# Reading the interface of a minibinder against an NTF2 family protein

The target is a nuclear transport factor 2 (NTF2) family protein, or possibly one domain of it. Its binding site spans a sheet of strands and the neighboring helices and loops, mixing aromatic and aliphatic side chains with charged ones.

Target sequence: MTDHRALAQWIAGYRRAWESNAPADILALFTEEAEYRTEPYSDPWTGHTEILAEWLSAADEPGETSFEWTTLVRDDQVAVVEATTVYALGPRYRNLWVIRLAPDGRASAFTEWWMEEPGEA

Starting binder, 68 residues: GPVLTRYARRAAARSGGRLSSEEPRARRLRQIELMAQARPEIREILSGFSEEDLERVLAWLDRQEARQ

Predicted complex (target, then binder):
Amino acid sequence: MTDHRALAQWIAGYRRAWESNAPADILALFTEEAEYRTEPYSDPWTGHTEILAEWLSAADEPGETSFEWTTLVRDDQVAVVEATTVYALGPRYRNLWVIRLAPDGRASAFTEWWMEEPGEA
Amino acid sequence: GPVLTRYARRAAARSGGRLSSEEPRARRLRQIELMAQARPEIREILSGFSEEDLERVLAWLDRQEARQ
Repeated sequence: MTDHRALAQWIAGYRRAWESNAPADILALFTEEAEYRTEPYSDPWTGHTEILAEWLSAADEPGETSFEWTTLVRDDQVAVVEATTVYALGPRYRNLWVIRLAPDGRASAFTEWWMEEPGEA
Repeated sequence: GPVLTRYARRAAARSGGRLSSEEPRARRLRQIELMAQARPEIREILSGFSEEDLERVLAWLDRQEARQ
């Protein structure tokens, strides 16, 4: 059962991993065969090795970003979350995160859609 | 998340210099199209949800498409 506490704990871990980029923090978020999709219908990064490699290749620096999030819908296994991500020097993004949580609290699937908000620049 | 958002920024930067005057608009249109393509995948992922919940997510996507 995906309750709000399990989801909030996962998002807190996601925030930690985003800030730290520590392999242990990143891999704590995902089951060993997890699928991470960065676009609709894309081939996923599958499993710890691929997820870690791709995450680290695109890592943000500590303190560069912040985000706020709210749940749109959820059931026992899946939560759909909207987020607004802000980079310190711009830009801003709207995100849709689809998170399938395994019973142990790790994600077995994570899909992120994004759209850059119009900038003021 | 940070990887996806960062990835999208880097992809846009790699292409932005050659089309700077129309790049922000073209980039937003591509993102809107990408979100629209997400609808069938969202329906698959959320097949166990109520129709009302599914429509809430799809309405959110519609609102993003309606943004300038």

Every structure and binding outcome described here is computed rather than measured. Each mutant carries two binder mutations and is compared with the reference, the best design up to that point. Because mutations come in pairs, neither can be given sole credit or blame.

## P2S and F49A

Binder P2 lies against target Y14, W18 and W55, while binder F49, in a loop, covers target V73, R74, D75 and V78. Does the P2S/F49A mutant lose affinity?

Yes, affinity is predicted to drop, and no reliable binding position emerges. Both mutations remove nonpolar surface, which may weaken two separate footholds. The starting design remains the reference.

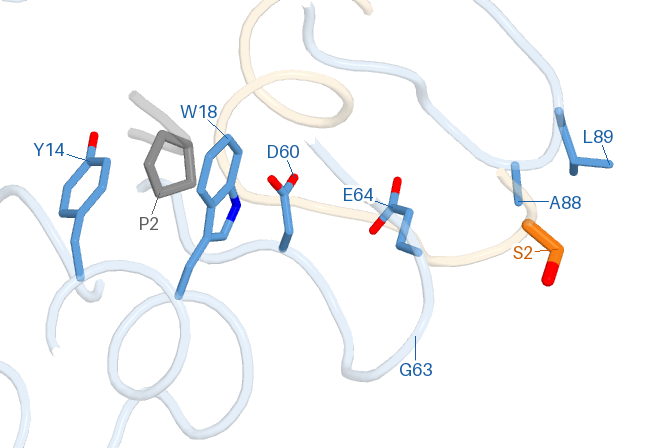
P2S near target Y14, W18 and D60, with the mutant laid onto the earlier pose; the old side chain is gray, the new one orange and target residues blue. Only one of the repeated predictions is pictured each time, with dashes for its possible hydrogen bonds; the discussion ignores those that don't recur across predictions.

## R10W and E51P

Neither binder R10, in the first helix, nor E51, in the third, touches the target steadily. Do R10W and E51P help or hurt?

They are predicted to help, and this mutant becomes the reference. Neither new residue makes a steady contact, but binder G1 gains a backbone hydrogen bond to target W18, and binder P2 reaches target A58 and A59. The benefit may be indirect, perhaps from proline stiffening the start of its helix.

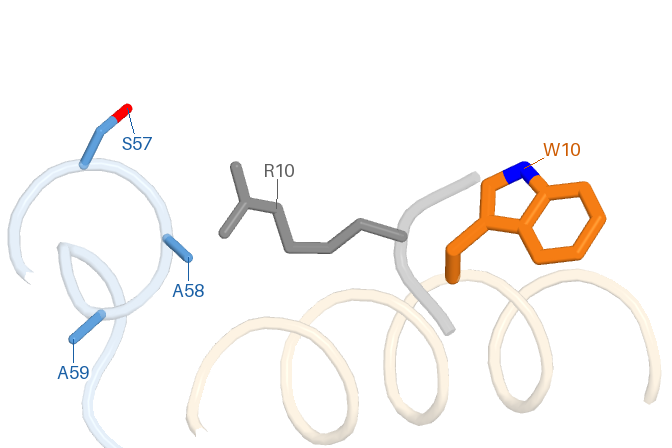
R10W with target S57, A58 and A59.

## R9V and R67I

Binder R9 forms a salt bridge with target E61 and hydrogen bonds to the backbone there and at P62. Binder R67 sits near the like-charged target R94. If the binder carried R9V and R67I, would binding get stronger?

No, predicted binding weakens greatly. Binder I67 touches target P118, but V9 has no steady partner, the pose shifts and the N-terminus loses its hydrogen bonds to target W18. Losing R9's polar contacts may outweigh any relief from repulsion.

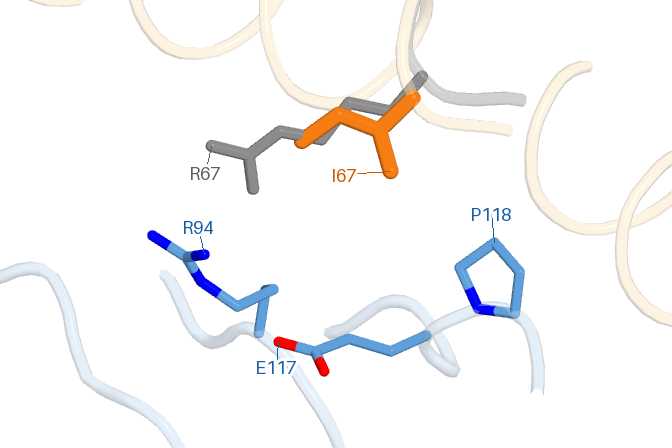
R67I with target R94, E117 and P118.

## Y7R and Q37L

Binder Y7 rests against target Y93 and W114, and binder Q37 against target P40. Does the Y7R/Q37L mutant lose affinity?

Yes, the predicted loss is large, and the binding position becomes uncertain. A flexible, charged arginine is probably a poor substitute for a ring among aromatic neighbors, though Q37L may contribute.

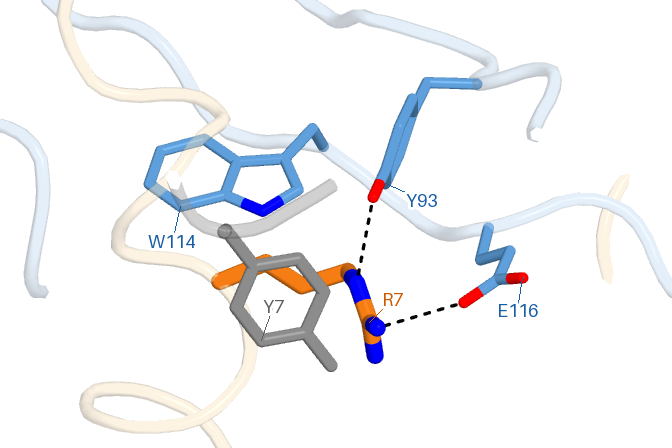
Y7R with target Y93, W114 and E116.

## R28N and R56I

Binder R28, in the second helix, lies along target E116 and P118. Binder R56, in the third, touches target V73. Does pairing R28N with R56I help or hurt?

It is predicted to hurt. Binder I56 keeps the V73 contact, but N28 has no steady partner, presumably because it is too short. The binder's N-terminus also loses its hydrogen bonds to target W18, although binder T5 gains one to target D60.

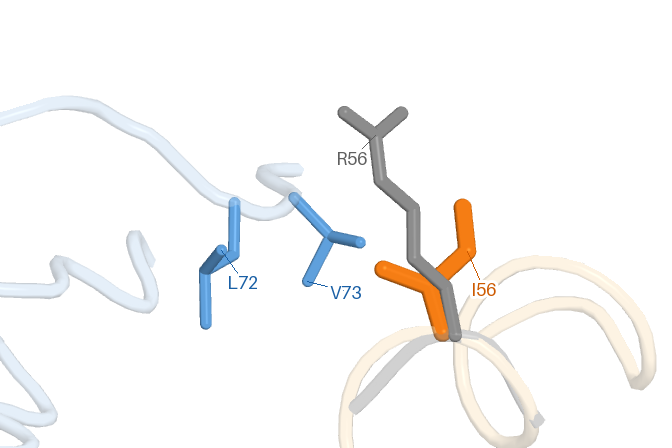
R56I with target L72 and V73.

## L34E and M35E

In the binder's second helix, L34 meets target P40, and M35 meets target W113 and M115. If the binder carried L34E and M35E, would binding get stronger?

No, modelled binding is far weaker, with no dependable pose. Burying carboxylates against nonpolar groups is costly, and nearby target E39 may repel them as well.

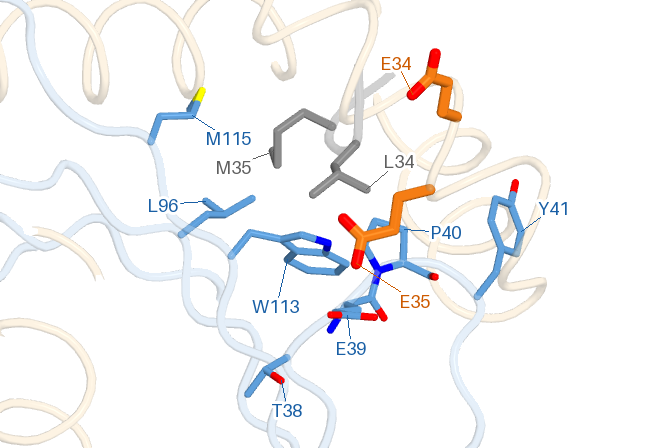
L34E and M35E, laid onto the earlier pose, near target E39, P40, W113 and M115.

## P40Y and R67K

Binder P40 touches target Y41, and binder R67 lies close to target R94. Does the P40Y/R67K mutant lose affinity?

Yes, a large loss is predicted. Binder Y40 still touches target Y41, and K67 leaves the like-charge pairing in place. The distant N-terminus trades some contacts for others, but the local contacts do not explain the drop.

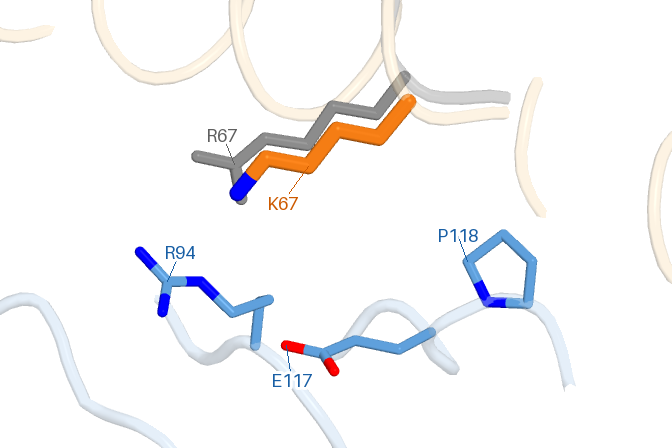
R67K with target R94, E117 and P118.

## V3I and R9N

Binder V3 nestles among target T38, W45 and W114, while binder R9 engages target E61 and P62. Do V3I and R9N help or hurt?

They hurt badly in the prediction, which cannot place the binder with confidence. Asparagine, like valine earlier, lacks arginine's charge and reach, and isoleucine may also crowd the space around position 3.

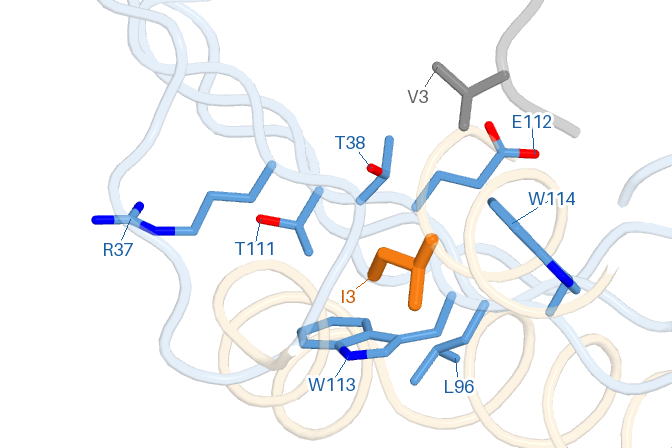
V3I, laid onto the earlier pose, near target T38, E112 and W114.

## L34R and R67N

Binder L34 lies against target P40, and binder R67 is near target R94. If the binder carried L34R and R67N, would binding get stronger?

No, it is expected to weaken sharply, and no clear pose emerges. Both charges have now appeared at position 34 in much poorer mutants, suggesting that a nonpolar residue suits it. Removing the charge at 67 again brings no rescue.

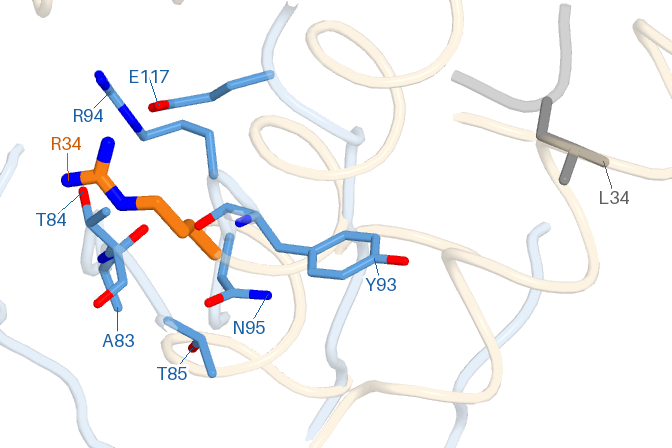
L34R, laid onto the earlier pose, with target Y93, R94 and N95.

## Y7Q and L61E

Binder Y7 contacts target Y93 and W114, whereas binder L61, in the third helix, only grazes target L96. Does the Y7Q/L61E mutant lose affinity?

Yes, predicted affinity falls steeply, and the binder's placement is unreliable. Glutamine, like arginine, cannot supply the aromatic face at position 7. A charge at 61 might also disturb the binder's own packing.

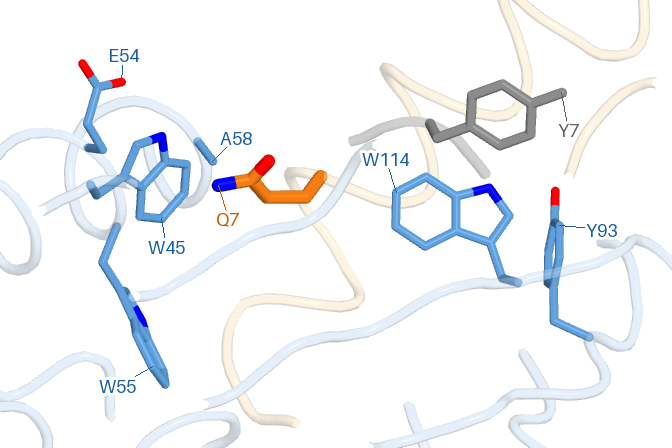
Y7Q, laid onto the earlier pose, with target W55, Y93 and W114.

## V3I and P40R

Binder V3 sits among target T38, W45 and W114, and binder P40 beside target Y41. Do V3I and P40R help or hurt?

The prediction is that they hurt. Binder R40 keeps the Y41 contact. Binder I3 retains target T38 and W45 and swaps W114 for Y36 and E112, while binder G1 and T5 lose hydrogen bonds. The extra bulk may nudge the N-terminus out of place.

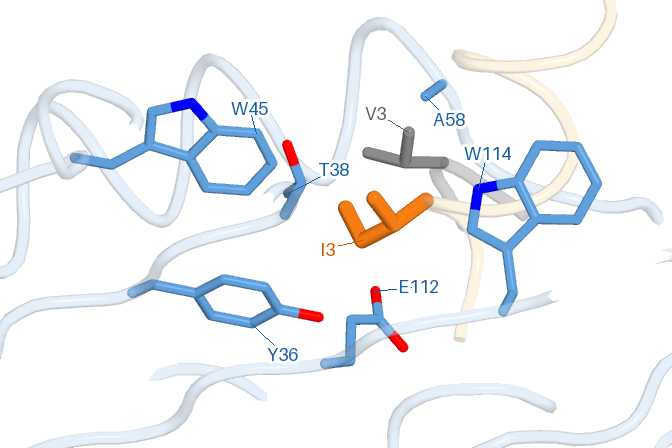
V3I with target Y36, T38, W45, E112 and W114.

## P40L and E41I

Binder P40 touches target Y41. Next to it, binder E41 hydrogen bonds to that tyrosine's backbone and leans on target W113. If the binder carried P40L and E41I, would binding get stronger?

No, computed binding is much weaker. Binder L40 has no steady contact, I41 touches only target P40, and binder I45 loses target V98. Isoleucine's side chain cannot accept a hydrogen bond, so a polar anchor is probably lost.

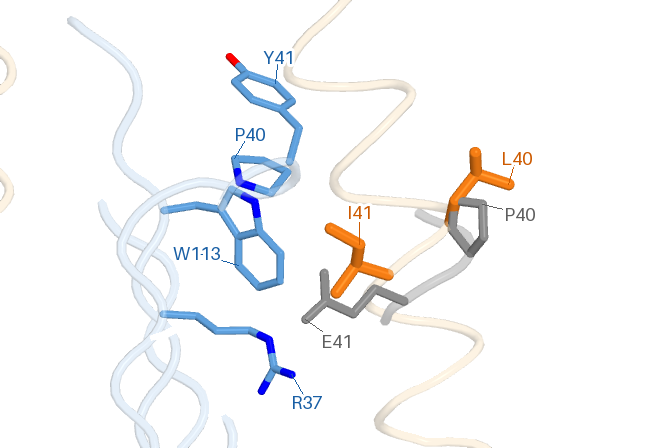
P40L and E41I with target R37, P40, Y41 and W113.

## R28N and F49I

Binder R28 reaches target E116 and P118, and binder F49 spreads over target V73, R74, D75 and V78. Does the R28N/F49I mutant lose affinity?

Yes, the predicted loss is severe, with no trustworthy pose. Isoleucine is nonpolar but, like alanine, may cover this patch less well than a flat ring. R28N, already seen in a poorer mutant, could share the blame.

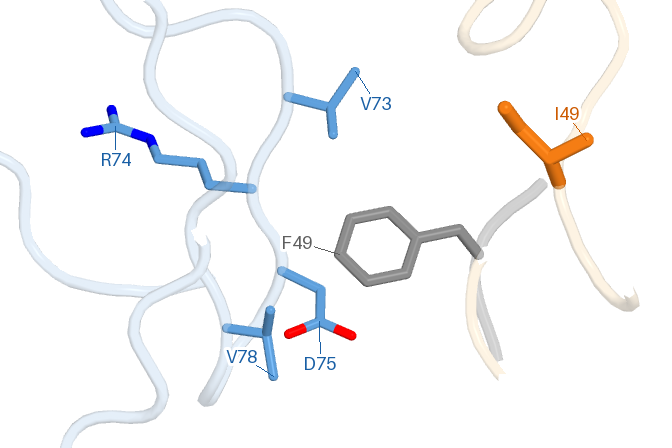
F49I, laid onto the earlier pose, with target V73, R74, D75 and V78.

## G1E and P40E

The backbone of binder G1 hydrogen bonds to target Y14, W18 and E112, and binder P40 touches target Y41. Do G1E and P40E help or hurt?

They are predicted to help, and this mutant becomes the reference. Binder E40 stays against target Y41, while E1 has no steady contact and the pose shifts. Binder P2 leaves target W55, A58 and A59, binder V3 reaches target L89, and binder T5 meets target P91 and hydrogen bonds to Y93. Glutamate may be unwelcome beside target E112, steering the N-terminus into a better overall arrangement.

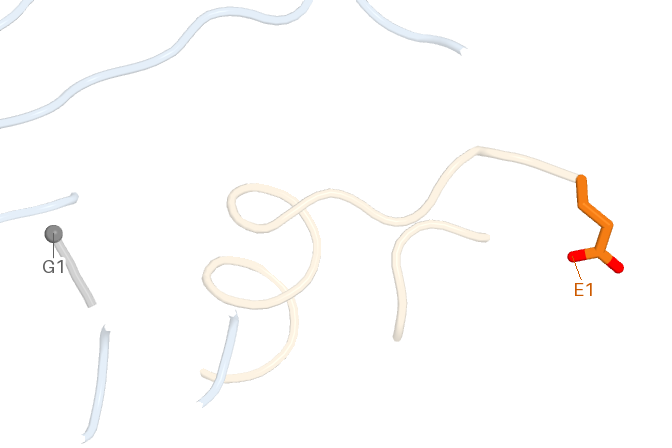
G1E, with the old binder laid onto the new pose and no target residue close enough to draw.

## L34M and L61E

In this reference, binder L34 only brushes target E39 and P40, and binder L61 has slight contact with target L96. If the binder carried L34M and L61E, would binding get stronger?

No, the prediction is that it probably weakens. Binder M34 sits more fully against target E39 and P40, while E61 remains marginal. These contacts do not explain a loss, though glutamate at 61 may unsettle the binder's fold.

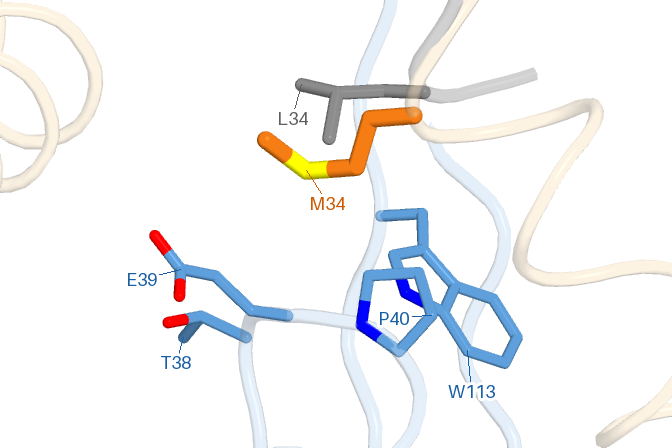
L34M with target T38, E39, P40 and W113.

## F49W and V57I

Binder F49 covers target V73, R74, D75 and V78, and binder V57 touches target V73 and V80. Does the F49W/V57I mutant lose affinity?

No, predicted affinity is about the same, and the reference is kept. Both residues retain their partners, and binder W49 adds a hydrogen bond to target D75. This patch seems to tolerate larger side chains of similar character without rewarding them.

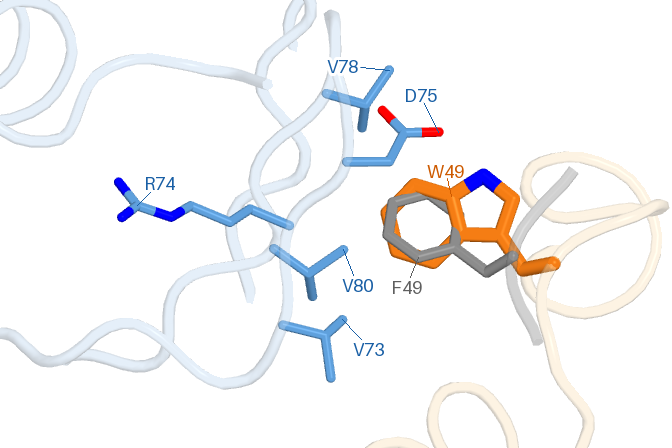
F49W with target V73, R74, D75, V78 and V80.

## The final design

The best design carries G1E, R10W, P40E and E51P. It is predicted to bind far better than the start, with a confidently modelled interface.

Final sequence: EPVLTRYARWAAARSGGRLSSEEPRARRLRQIELMAQAREEIREILSGFSPEDLERVLAWLDRQEARQ

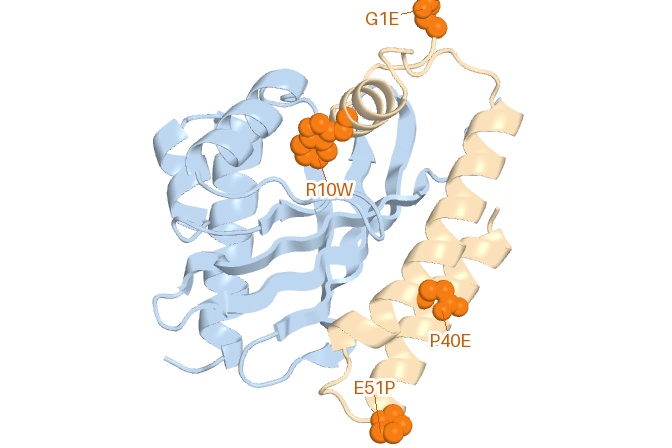
The whole final complex, with the target pale blue, the binder pale orange and side chains that differ from the start as orange spheres.

## What this target wants from a binder

The predictions favor aromatic and positively charged side chains on the binder's first helix. In the final pose, binder Y7 lies among target W18, Y87, Y93 and W114. Binder W10, initially without a steady partner, now contacts target T38, W45, A58 and W114. Binder R6, R9 and R14 form salt bridges with target E112, D60 and E39, respectively, though R6 and R14 were never mutated.

Along the second helix, the predictions favor nonpolar residues at 34 and 35, with binder M35 against target M115, and a hydrogen bond acceptor at 41 for the backbone of target Y41. Glutamate accompanies the best result at 40. Farther along, position 49 appears to need an aromatic ring over target V73 and V78, supported by a nonpolar residue at 57. Binder W60, also never mutated, spans target L72, N95, L96 and M115 and hydrogen bonds to E82.

With the caution that all mutations were paired, the predictions argue against losing the rings at 7 and 49, shortening the arginines at 9 and 28, placing isoleucine at 3, or adding charge at 34, 35 or 61. Every mutant that replaces binder R67 also fares far worse, so a like-charge pairing alone is weak grounds for changing a residue.